Mutating a minibinder against an anti-sigma factor antagonist

A tyrosine on one of the target's helices marks this binding site, offering both an aromatic ring to lean on and a hydroxyl for hydrogen bonding. The target is an anti-sigma factor antagonist from Actinomycetota, possibly one domain of a longer protein, and the binder is a helical chain of 67 residues.

Target: MAAHSLSLEVDRREDGAPCLIVGGEIDLSTAPALEEAAGALLDERPNTLVLDFAGVPFCDSSGIGVLVRLYNRATVIGCRLVVRRPTVNVRGVLDMTSLTRVLRIDGDQPDASPTT

Starting binder: QLSPEEERLRAFFREFFGEFDQFPPDFQEFFANYWRDYLENKADANEPIDFEEIFAEALQAYEAQNQ

Modelled complex:
């Protein structure tokens, strides 16, 4: 029985860049919906795709897999994939998998902008 | 001794490779470290993550240390 669902809402920035506002837990049952919605936006070949994760309290291995696949698809077409406002739990998972080294994180991180 | 985060990382690898569980447990640990090191040392964020290439390189490195 599907007790979980994701809220997936597309918002367009003033420059037309899509922002997918995600709400709910990302796990095996919900990750395919995230991948489908984000993939449809990538099919438009935008310059930037924003995933707003402020409403995502939890993300498991299925969600991480989706983020990697989305990153690869975005990279191939020259689209910048941005994860915006990750919660503490989600940021911790991204840090532990080292995906913060390749995913652009926007918002709430005081030390998110190291100088290279 | 795996933390919950390490268990989640291993579960992530199983999603990418259905045969990952068939490799010895010490290779599974080696690969988790190899993956983490690869991403931590990745300076160019504009390259795709080629999981199959990374896996093949890690396996080759693992086998080399066993000789």
């Amino acid at each position: 029985m599907a007790a979980h669902s994701l809220s997936l809402e597309v918002d367009r920035r003033e420059d037309g860049a899509p922002c997918l506002i995600v709400g709910g837990e990302i796990d095996l049952s919900t990750a395919p919906a995230l991948e489908e919605a984000a993939g449809a936006l990538l099919d438009e070949r935008p310059n930037t795709l924003v995933l707003d994760f402020a409403g995502v309290p939890f993300c498991d291995s299925s969600g991480i897999g989706v983020l990697v696949r989305l990153y690869n698809r975005a990279t191939v077409i020259g689209c910048r994939l941005v994860v915006r406002r990750p919660t503490v739990n989600v940021r911790g998972v991204l840090d532990m998998t080292s995906l913060t080294r390749v995913l652009r994180i926007d918002g709430d991180q005081p030390d998110a902008s190291p100088t290279t | 001794q795996l933390s919950p985060e390490e268990e989640r990382l291993r579960a992530f690898f199983r999603e990418f490779f259905g045969e990952f569980d068939q490799f010895p447990p010490d290779f599974q640990e080696f690969f988790a470290n190899y993956w983490r090191d690869y991403l931590e040392n990745k300076a160019d964020a504009n390259e795709p993550i080629d999981f199959e290439e990374i896996f093949a390189e890690a396996l080759q490195a693992y086998e080399a240390q066993n000789q």

Nothing here is measured: the structures are predictions, and each change in binding reflects how a model judges the variant's interface.

At the start, binder helix 1 lays E5, L9, F12 and F16 across target I64, G65, V68, M96 and T97. Helix 2 runs along the target from T97 to V102, and the loop after it meets target Y71, N72 and T75. All mutations are in the binder, and each round starts from the best design so far.

Round 1. Q: What does A43M/D44Q/P48L do in the loop after helix 2? A: The modelled interface stays about the same. M43 reaches target R101 and V102, where alanine had no steady contact. L48 keeps the proline's contacts with target N72 and T75 and adds V76, while Q44, like the aspartate, has no regular partner. The added contacts bring no net gain, so the starting design stays.

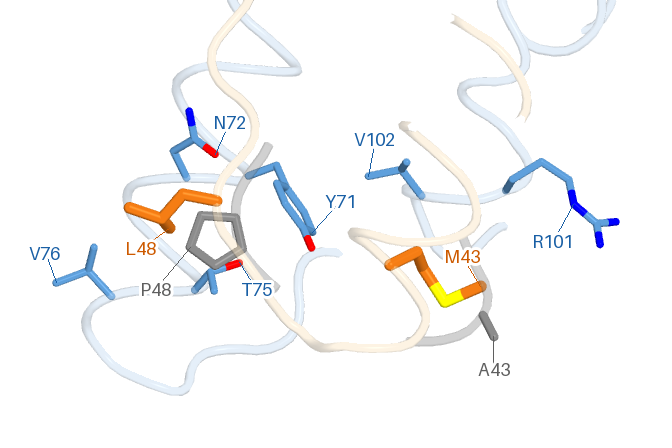
P48L and A43M near target Y71, N72, T75, V76, R101 and V102, with old side chains gray, new ones orange and target residues blue. The close-ups each come from a single predicted structure, whose polar contacts are dashed; the discussion ignores those that don't recur across predictions.

Round 2. Q: How does R8A/D26E, in helices 1 and 2, compare? A: The modelled interface improves, and both mutations are kept. R8 only grazed target C59 and V93, and A8 only grazes target S61. Position 26 makes no steady contact with either acid. Binder R36 now rests against target S98. Alanine favors helices and removes a long, flexible side chain, which may help, but the contacts explain little and neither mutation is tested alone.

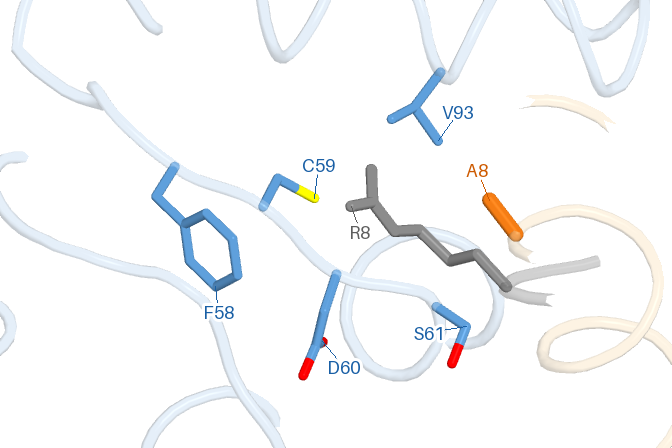
R8A beside target F58, C59, D60, S61 and V93.

Round 3. Q: What happens with A43M/D44Q, leaving P48 in place? A: The modelled interface deteriorates, and the pair is dropped. Both old residues brushed target R101. M43 now lies against R101 and V102, while Q44 has no steady partner. Farther away, binder F12 leaves target G65 and V68 for T97, A8 meets target M96, and R36 trades packing for a hydrogen bond at target S98. This shift along helix 1 may cost more than the methionine adds.

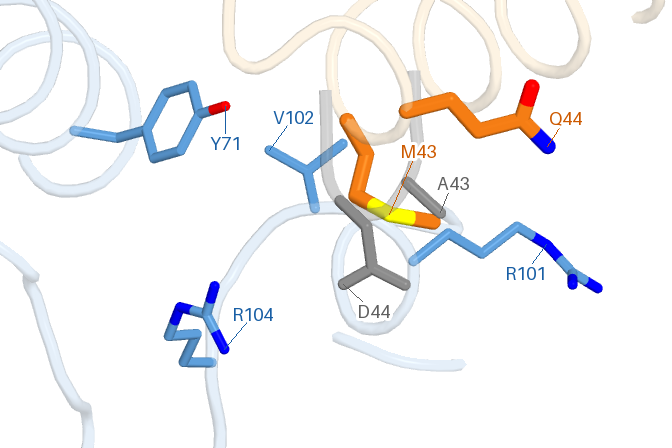
A43M and D44Q near target Y71, R101, V102 and R104.

Round 4. Q: What follows from E6K/E15S in helix 1 together with I49V in the loop? A: The modelled interface deteriorates, so none is kept. K6 loses the glutamate's faint touch on target M96. S15 gives up the hydrogen bond from E15 to target S61 and only skims that area. V49 keeps the contact with target Y71 and the backbone bond to N72, and adds V102. Binder R36 also leaves target S98. The lost bond, the charge reversal or the smaller loop residue could each contribute.

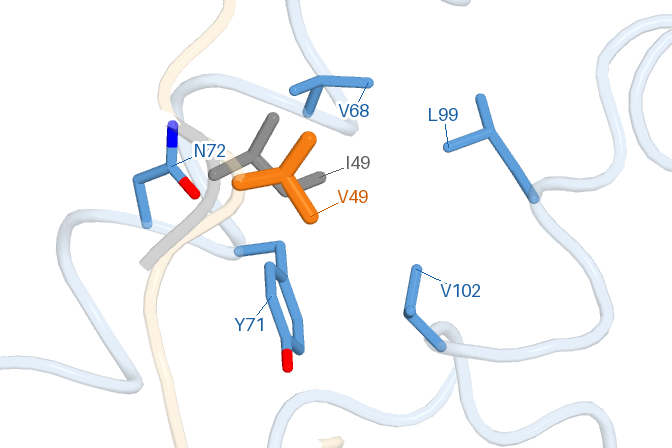
I49V among target V68, Y71, N72, L99 and V102.

Round 5. Q: How does the binder fare with E15T/F16Q in helix 1 and E40A in helix 2? A: The modelled interface improves, and all three are carried forward. T15 loses the bond to target S61, and Q16 loses the phenylalanine's contact with target R69. A40 still sits against target R101, so that contact needs no negative charge. Binder R36 gains a backbone hydrogen bond to target S98, perhaps reflecting a better seat for helix 2. The local losses do not explain the gain, but they show that the S61 bond is dispensable here.

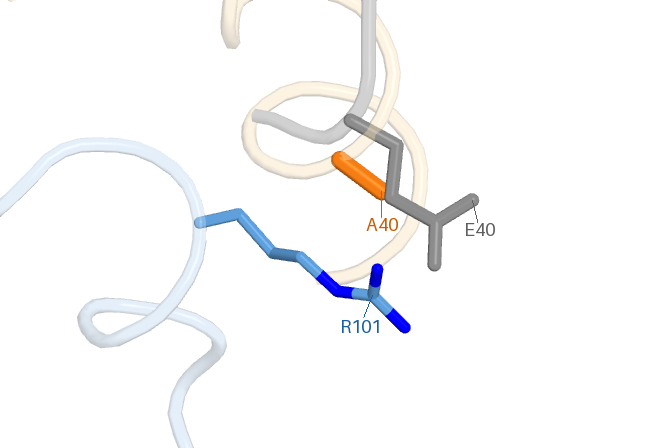
E40A next to target R101.

Round 6. Q: What comes of E5Y/I49Q, in helix 1 and the loop? A: The modelled interface deteriorates sharply, and the variant is discarded. With no reliable placement of the binder, only the old contacts offer clues. E5 lay against target G92, V93 and M96, where a tyrosine ring may be too bulky. I49 covered target V68 and Y71 while its backbone bonded to N72, and a polar amide probably suits that greasy surface poorly. Either mutation could be responsible.

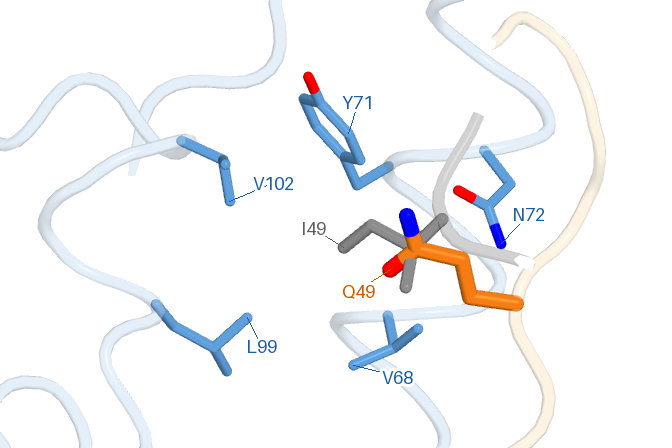
I49Q with target V68, Y71, N72, L99 and V102.

Round 7. Q: What is the effect of F12N in helix 1 with R36W in helix 2? A: There is a large deterioration in the modelled interface, and neither is kept. The model cannot dock this variant with confidence. F12 covered target S61, I64, G65 and V68, where the glycine leaves room for a ring that small, polar asparagine is unlikely to replace. R36 lay along target M96 and S98, with a backbone bond to S98, and rigid tryptophan may not fit there.

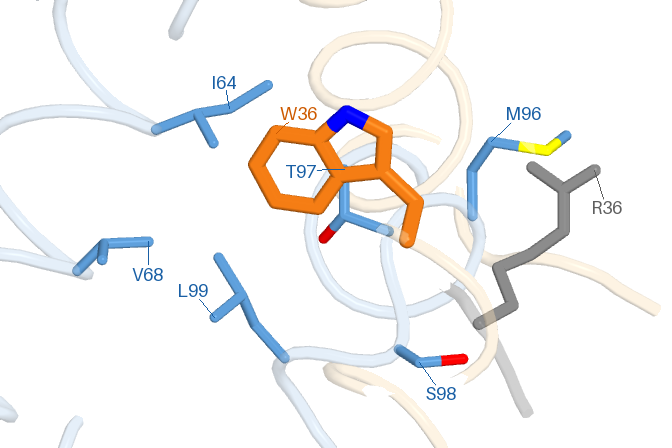
R36W, with the variant laid onto the earlier design's pose, near target I64, V68, M96, T97, S98 and L99.

Round 8. Q: What does D44Q/P48L do in the loop, leaving A43 in place? A: The modelled interface improves, and the pair joins the best design so far. Q44 brushes target Y71, where aspartate had no steady contact. L48 retains target N72 and T75 and extends to V76. Leucine's longer nonpolar reach is a plausible cause, though the glutamine may share in it. Both mutations appeared in round 1 without net benefit, so their value seems to depend on the rest of the binder.

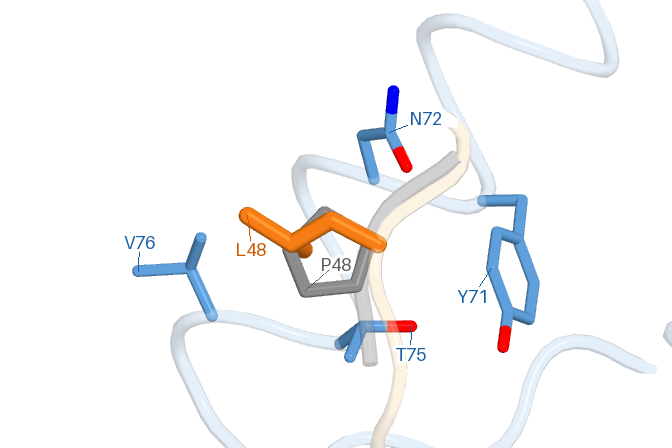
P48L beside target Y71, N72, T75 and V76.

Round 9. Q: How does E6D in helix 1 with W35I in helix 2 turn out? A: The modelled interface deteriorates severely, leaving no trustworthy pose, and the pair is dropped. E6 made only glancing contact with target M96. W35 donated a hydrogen bond to the backbone of target T97, which an isoleucine side chain cannot do. Losing that bond and the ring's bulk is the likelier cause, although aspartate could also weaken helix 1.

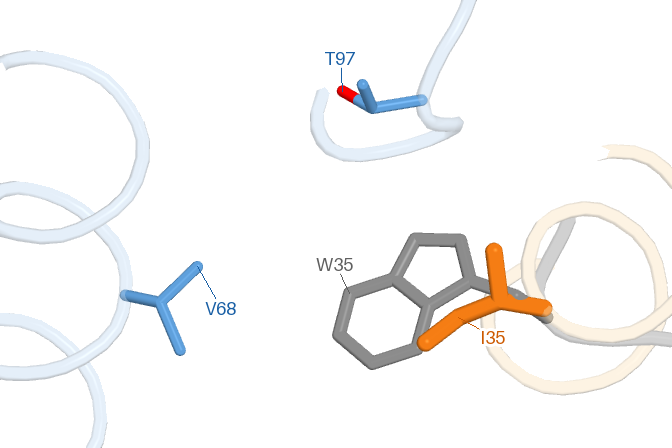
W35I near target V68 and T97.

Round 10. Q: What about L9M in helix 1 with R36G in helix 2? A: The modelled interface deteriorates, and the best design so far stands. M9 keeps the leucine's contact with target T97 and adds M96. G36 loses the arginine's packing on target M96 and S98 and the backbone bond to S98, now just skimming S98 and R101. Glycine also tends to loosen a helix. These losses probably outweigh the additions, which include binder A43 meeting target V102 and binder F51 meeting target V68.

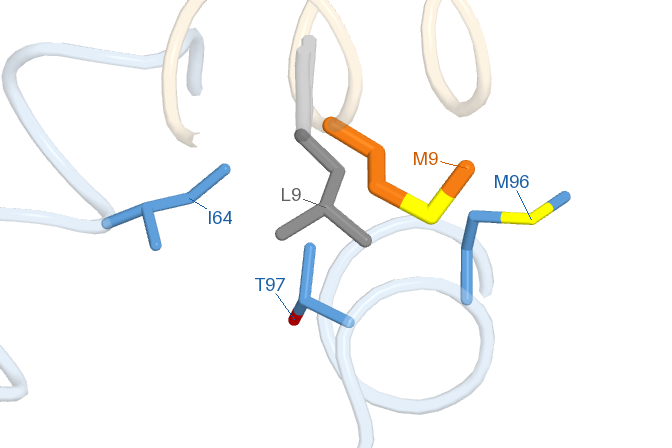
L9M next to target I64, M96 and T97.

Round 11. Q: What does the loop mutation A43M do by itself? A: The modelled interface improves, and M43 is kept. Alanine had no steady contact, whereas methionine spans target Y71 and V102. As the only mutation, it earns the credit. In rounds 1 and 3, which brought no gain, it lay against R101 and V102. Its flexible, nonpolar chain seems to pay off when the surrounding design lets it reach the tyrosine.

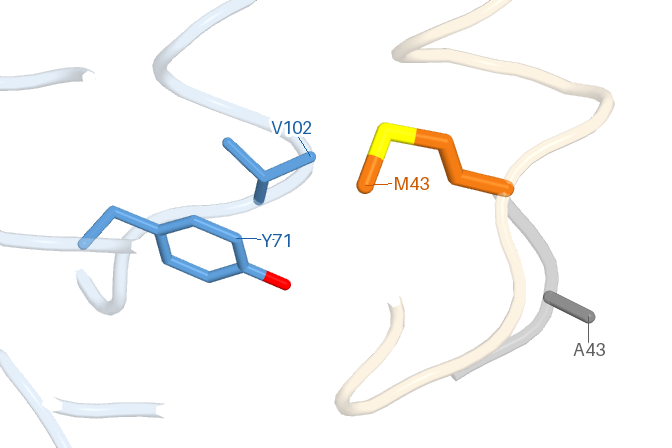
A43M, with the old binder laid onto the new pose, beside target Y71 and V102.

Round 12. Q: How does helix 1 respond to E5P/T15E? A: The modelled interface improves, and both mutations are adopted. P5 touches the same target residues as the glutamate did: G92, V93 and M96. A compact, uncharged ring suits that nonpolar patch, and proline is often comfortable in a helix's first turn. E15 restores the hydrogen bond to target S61 that threonine lacked. Both are reasonable sources of the gain, and this round cannot separate them.

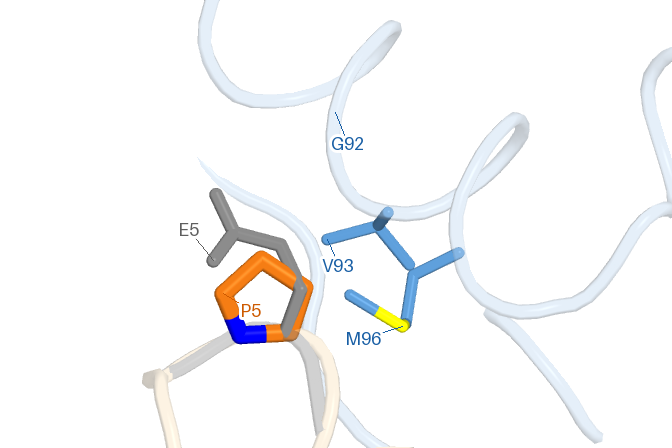
E5P against target G92, V93 and M96.

Round 13. Q: What results from L9F in helix 1 with R36W in helix 2? A: The modelled interface deteriorates greatly, with no dependable docking, and both are set aside. L9 rested on target T97. R36 lay along target M96 and S98, with hydrogen bonds to the M96 backbone and to S98. Two larger rings may crowd this stretch. R36W also featured in the collapse of round 7, which makes it suspect, but each time it has a companion that could be at fault.

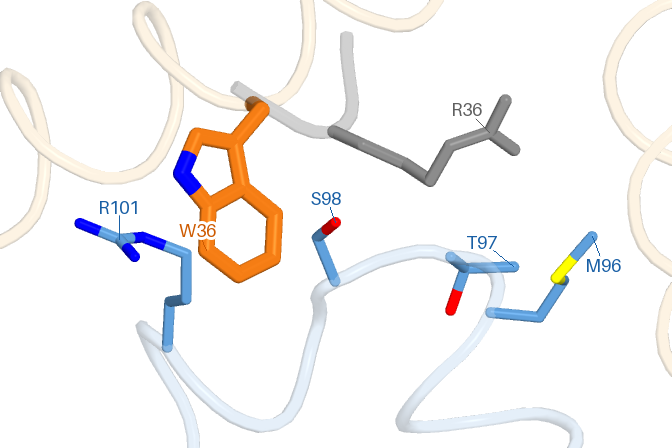
R36W near target M96, T97, S98 and R101.

Round 14. Q: What does M43K/L48V do to the loop? A: The modelled interface deteriorates, so M43 and L48 stay. K43 loses the methionine's hold on target Y71 and V102, perhaps because its charged tip prefers water. The shorter V48 still meets target N72 and T75 but no longer reaches V76. Binder K42 picks up target V102, evidently too little to compensate.

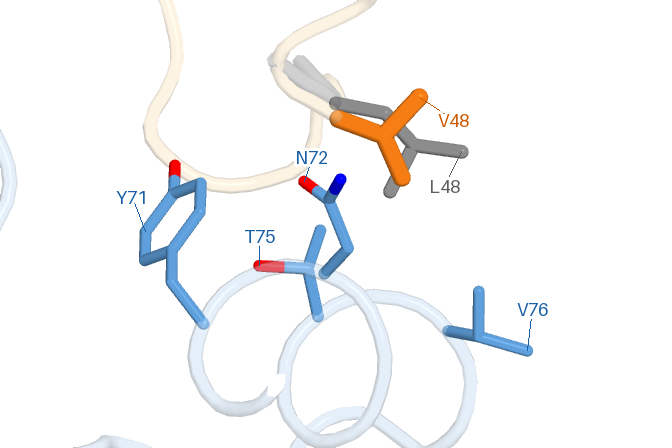
L48V beside target Y71, N72, T75 and V76.

Round 15. Q: What is the effect of E15D alone, in helix 1? A: The modelled interface is essentially unchanged, and E15 is retained. Aspartate is one carbon shorter but still hydrogen-bonds to target S61. The serine appears to accept a carboxylate on either length of side chain.

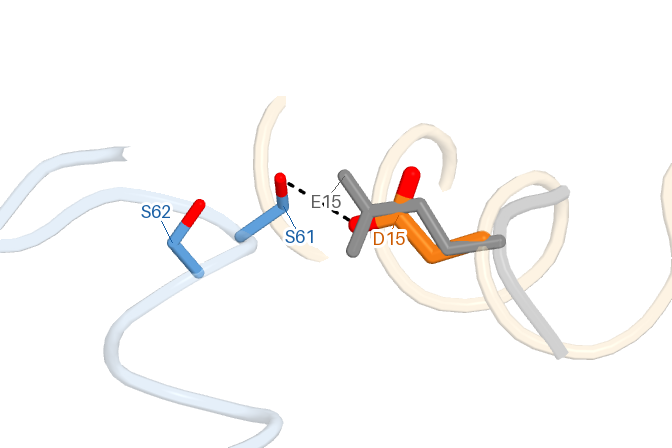
E15D near target S61 and S62.

Round 16. Q: What follows from Q44E in the loop with L59A in helix 3? A: The modelled interface deteriorates markedly, and neither is kept. Q44 had no steady contact, and E44 only grazes target V102. Binder position 59 has no regular target partner before or after. Yet helix 2 changes its grip: L39 loses target S98 and V102, and A40 loses its backbone bond to target R101. New contacts from binder L9, W35 and K42 do not make up for this. Since earlier designs tolerate an acid at 44, L59A may be disturbing the binder's own core, but that remains an inference.

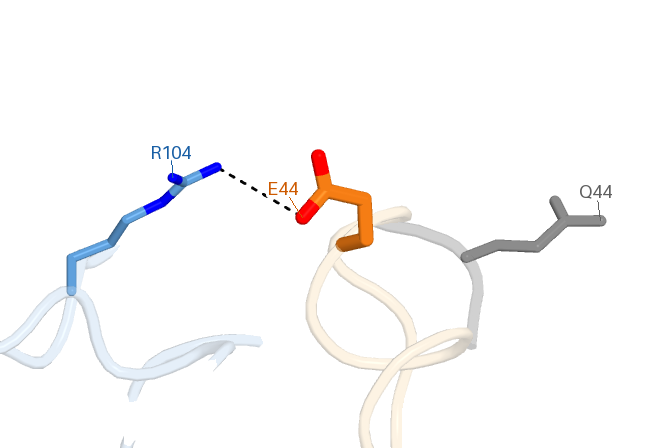
Q44E, with the old binder laid onto the new pose, near target R104.

The best design overall is the one from round 12, carrying E5P/R8A/F16Q/D26E/E40A/A43M/D44Q/P48L, with position 15 back at its original glutamate. Its interface is confidently predicted and far better in the model than that of the starting binder.

Final binder: QLSPPEEALRAFFREQFGEFDQFPPEFQEFFANYWRDYLANKMQANELIDFEEIFAEALQAYEAQNQ

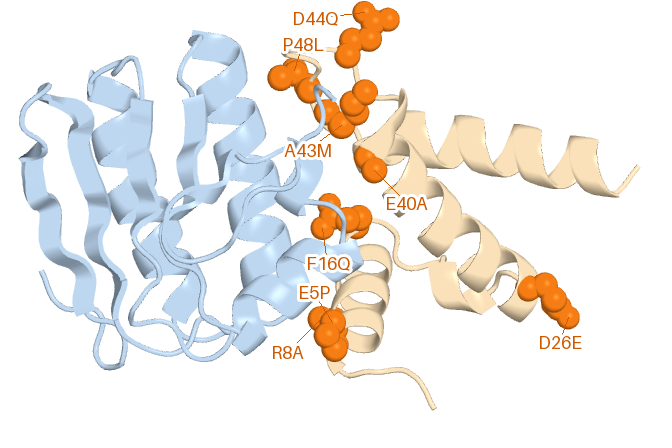
The whole final complex, with the target pale blue, the binder pale orange and the side chains that differ from the start as orange spheres.

For this target, the predictions favor nonpolar cover secured by hydrogen bonds, many involving backbone atoms. In binder helix 1, that means a compact proline at 5 against target G92, V93 and M96, leucine at 9 on T97, and phenylalanine at 12 over I64 and G65. Either acid at 15 can pair with target S61. In helix 2, the favored residues are W35 and R36, bonding to the target backbone at T97 and M96, with L39 on target S98 and V102 and just an alanine at 40 beside target R101. In the loop, they are methionine at 43 across target Y71 and V102, leucine at 48 reaching target V76, and isoleucine at 49 on target V68 and Y71. The loop's backbone also bonds to target Y71 and N72.

The predictions argue against large rings at binder positions 5, 9 and 36, polar or charged residues at 12, 43 and 49, and trimming W35, R36, L48 or L59. These cautions come from combined mutations, so the blame for any single one is uncertain.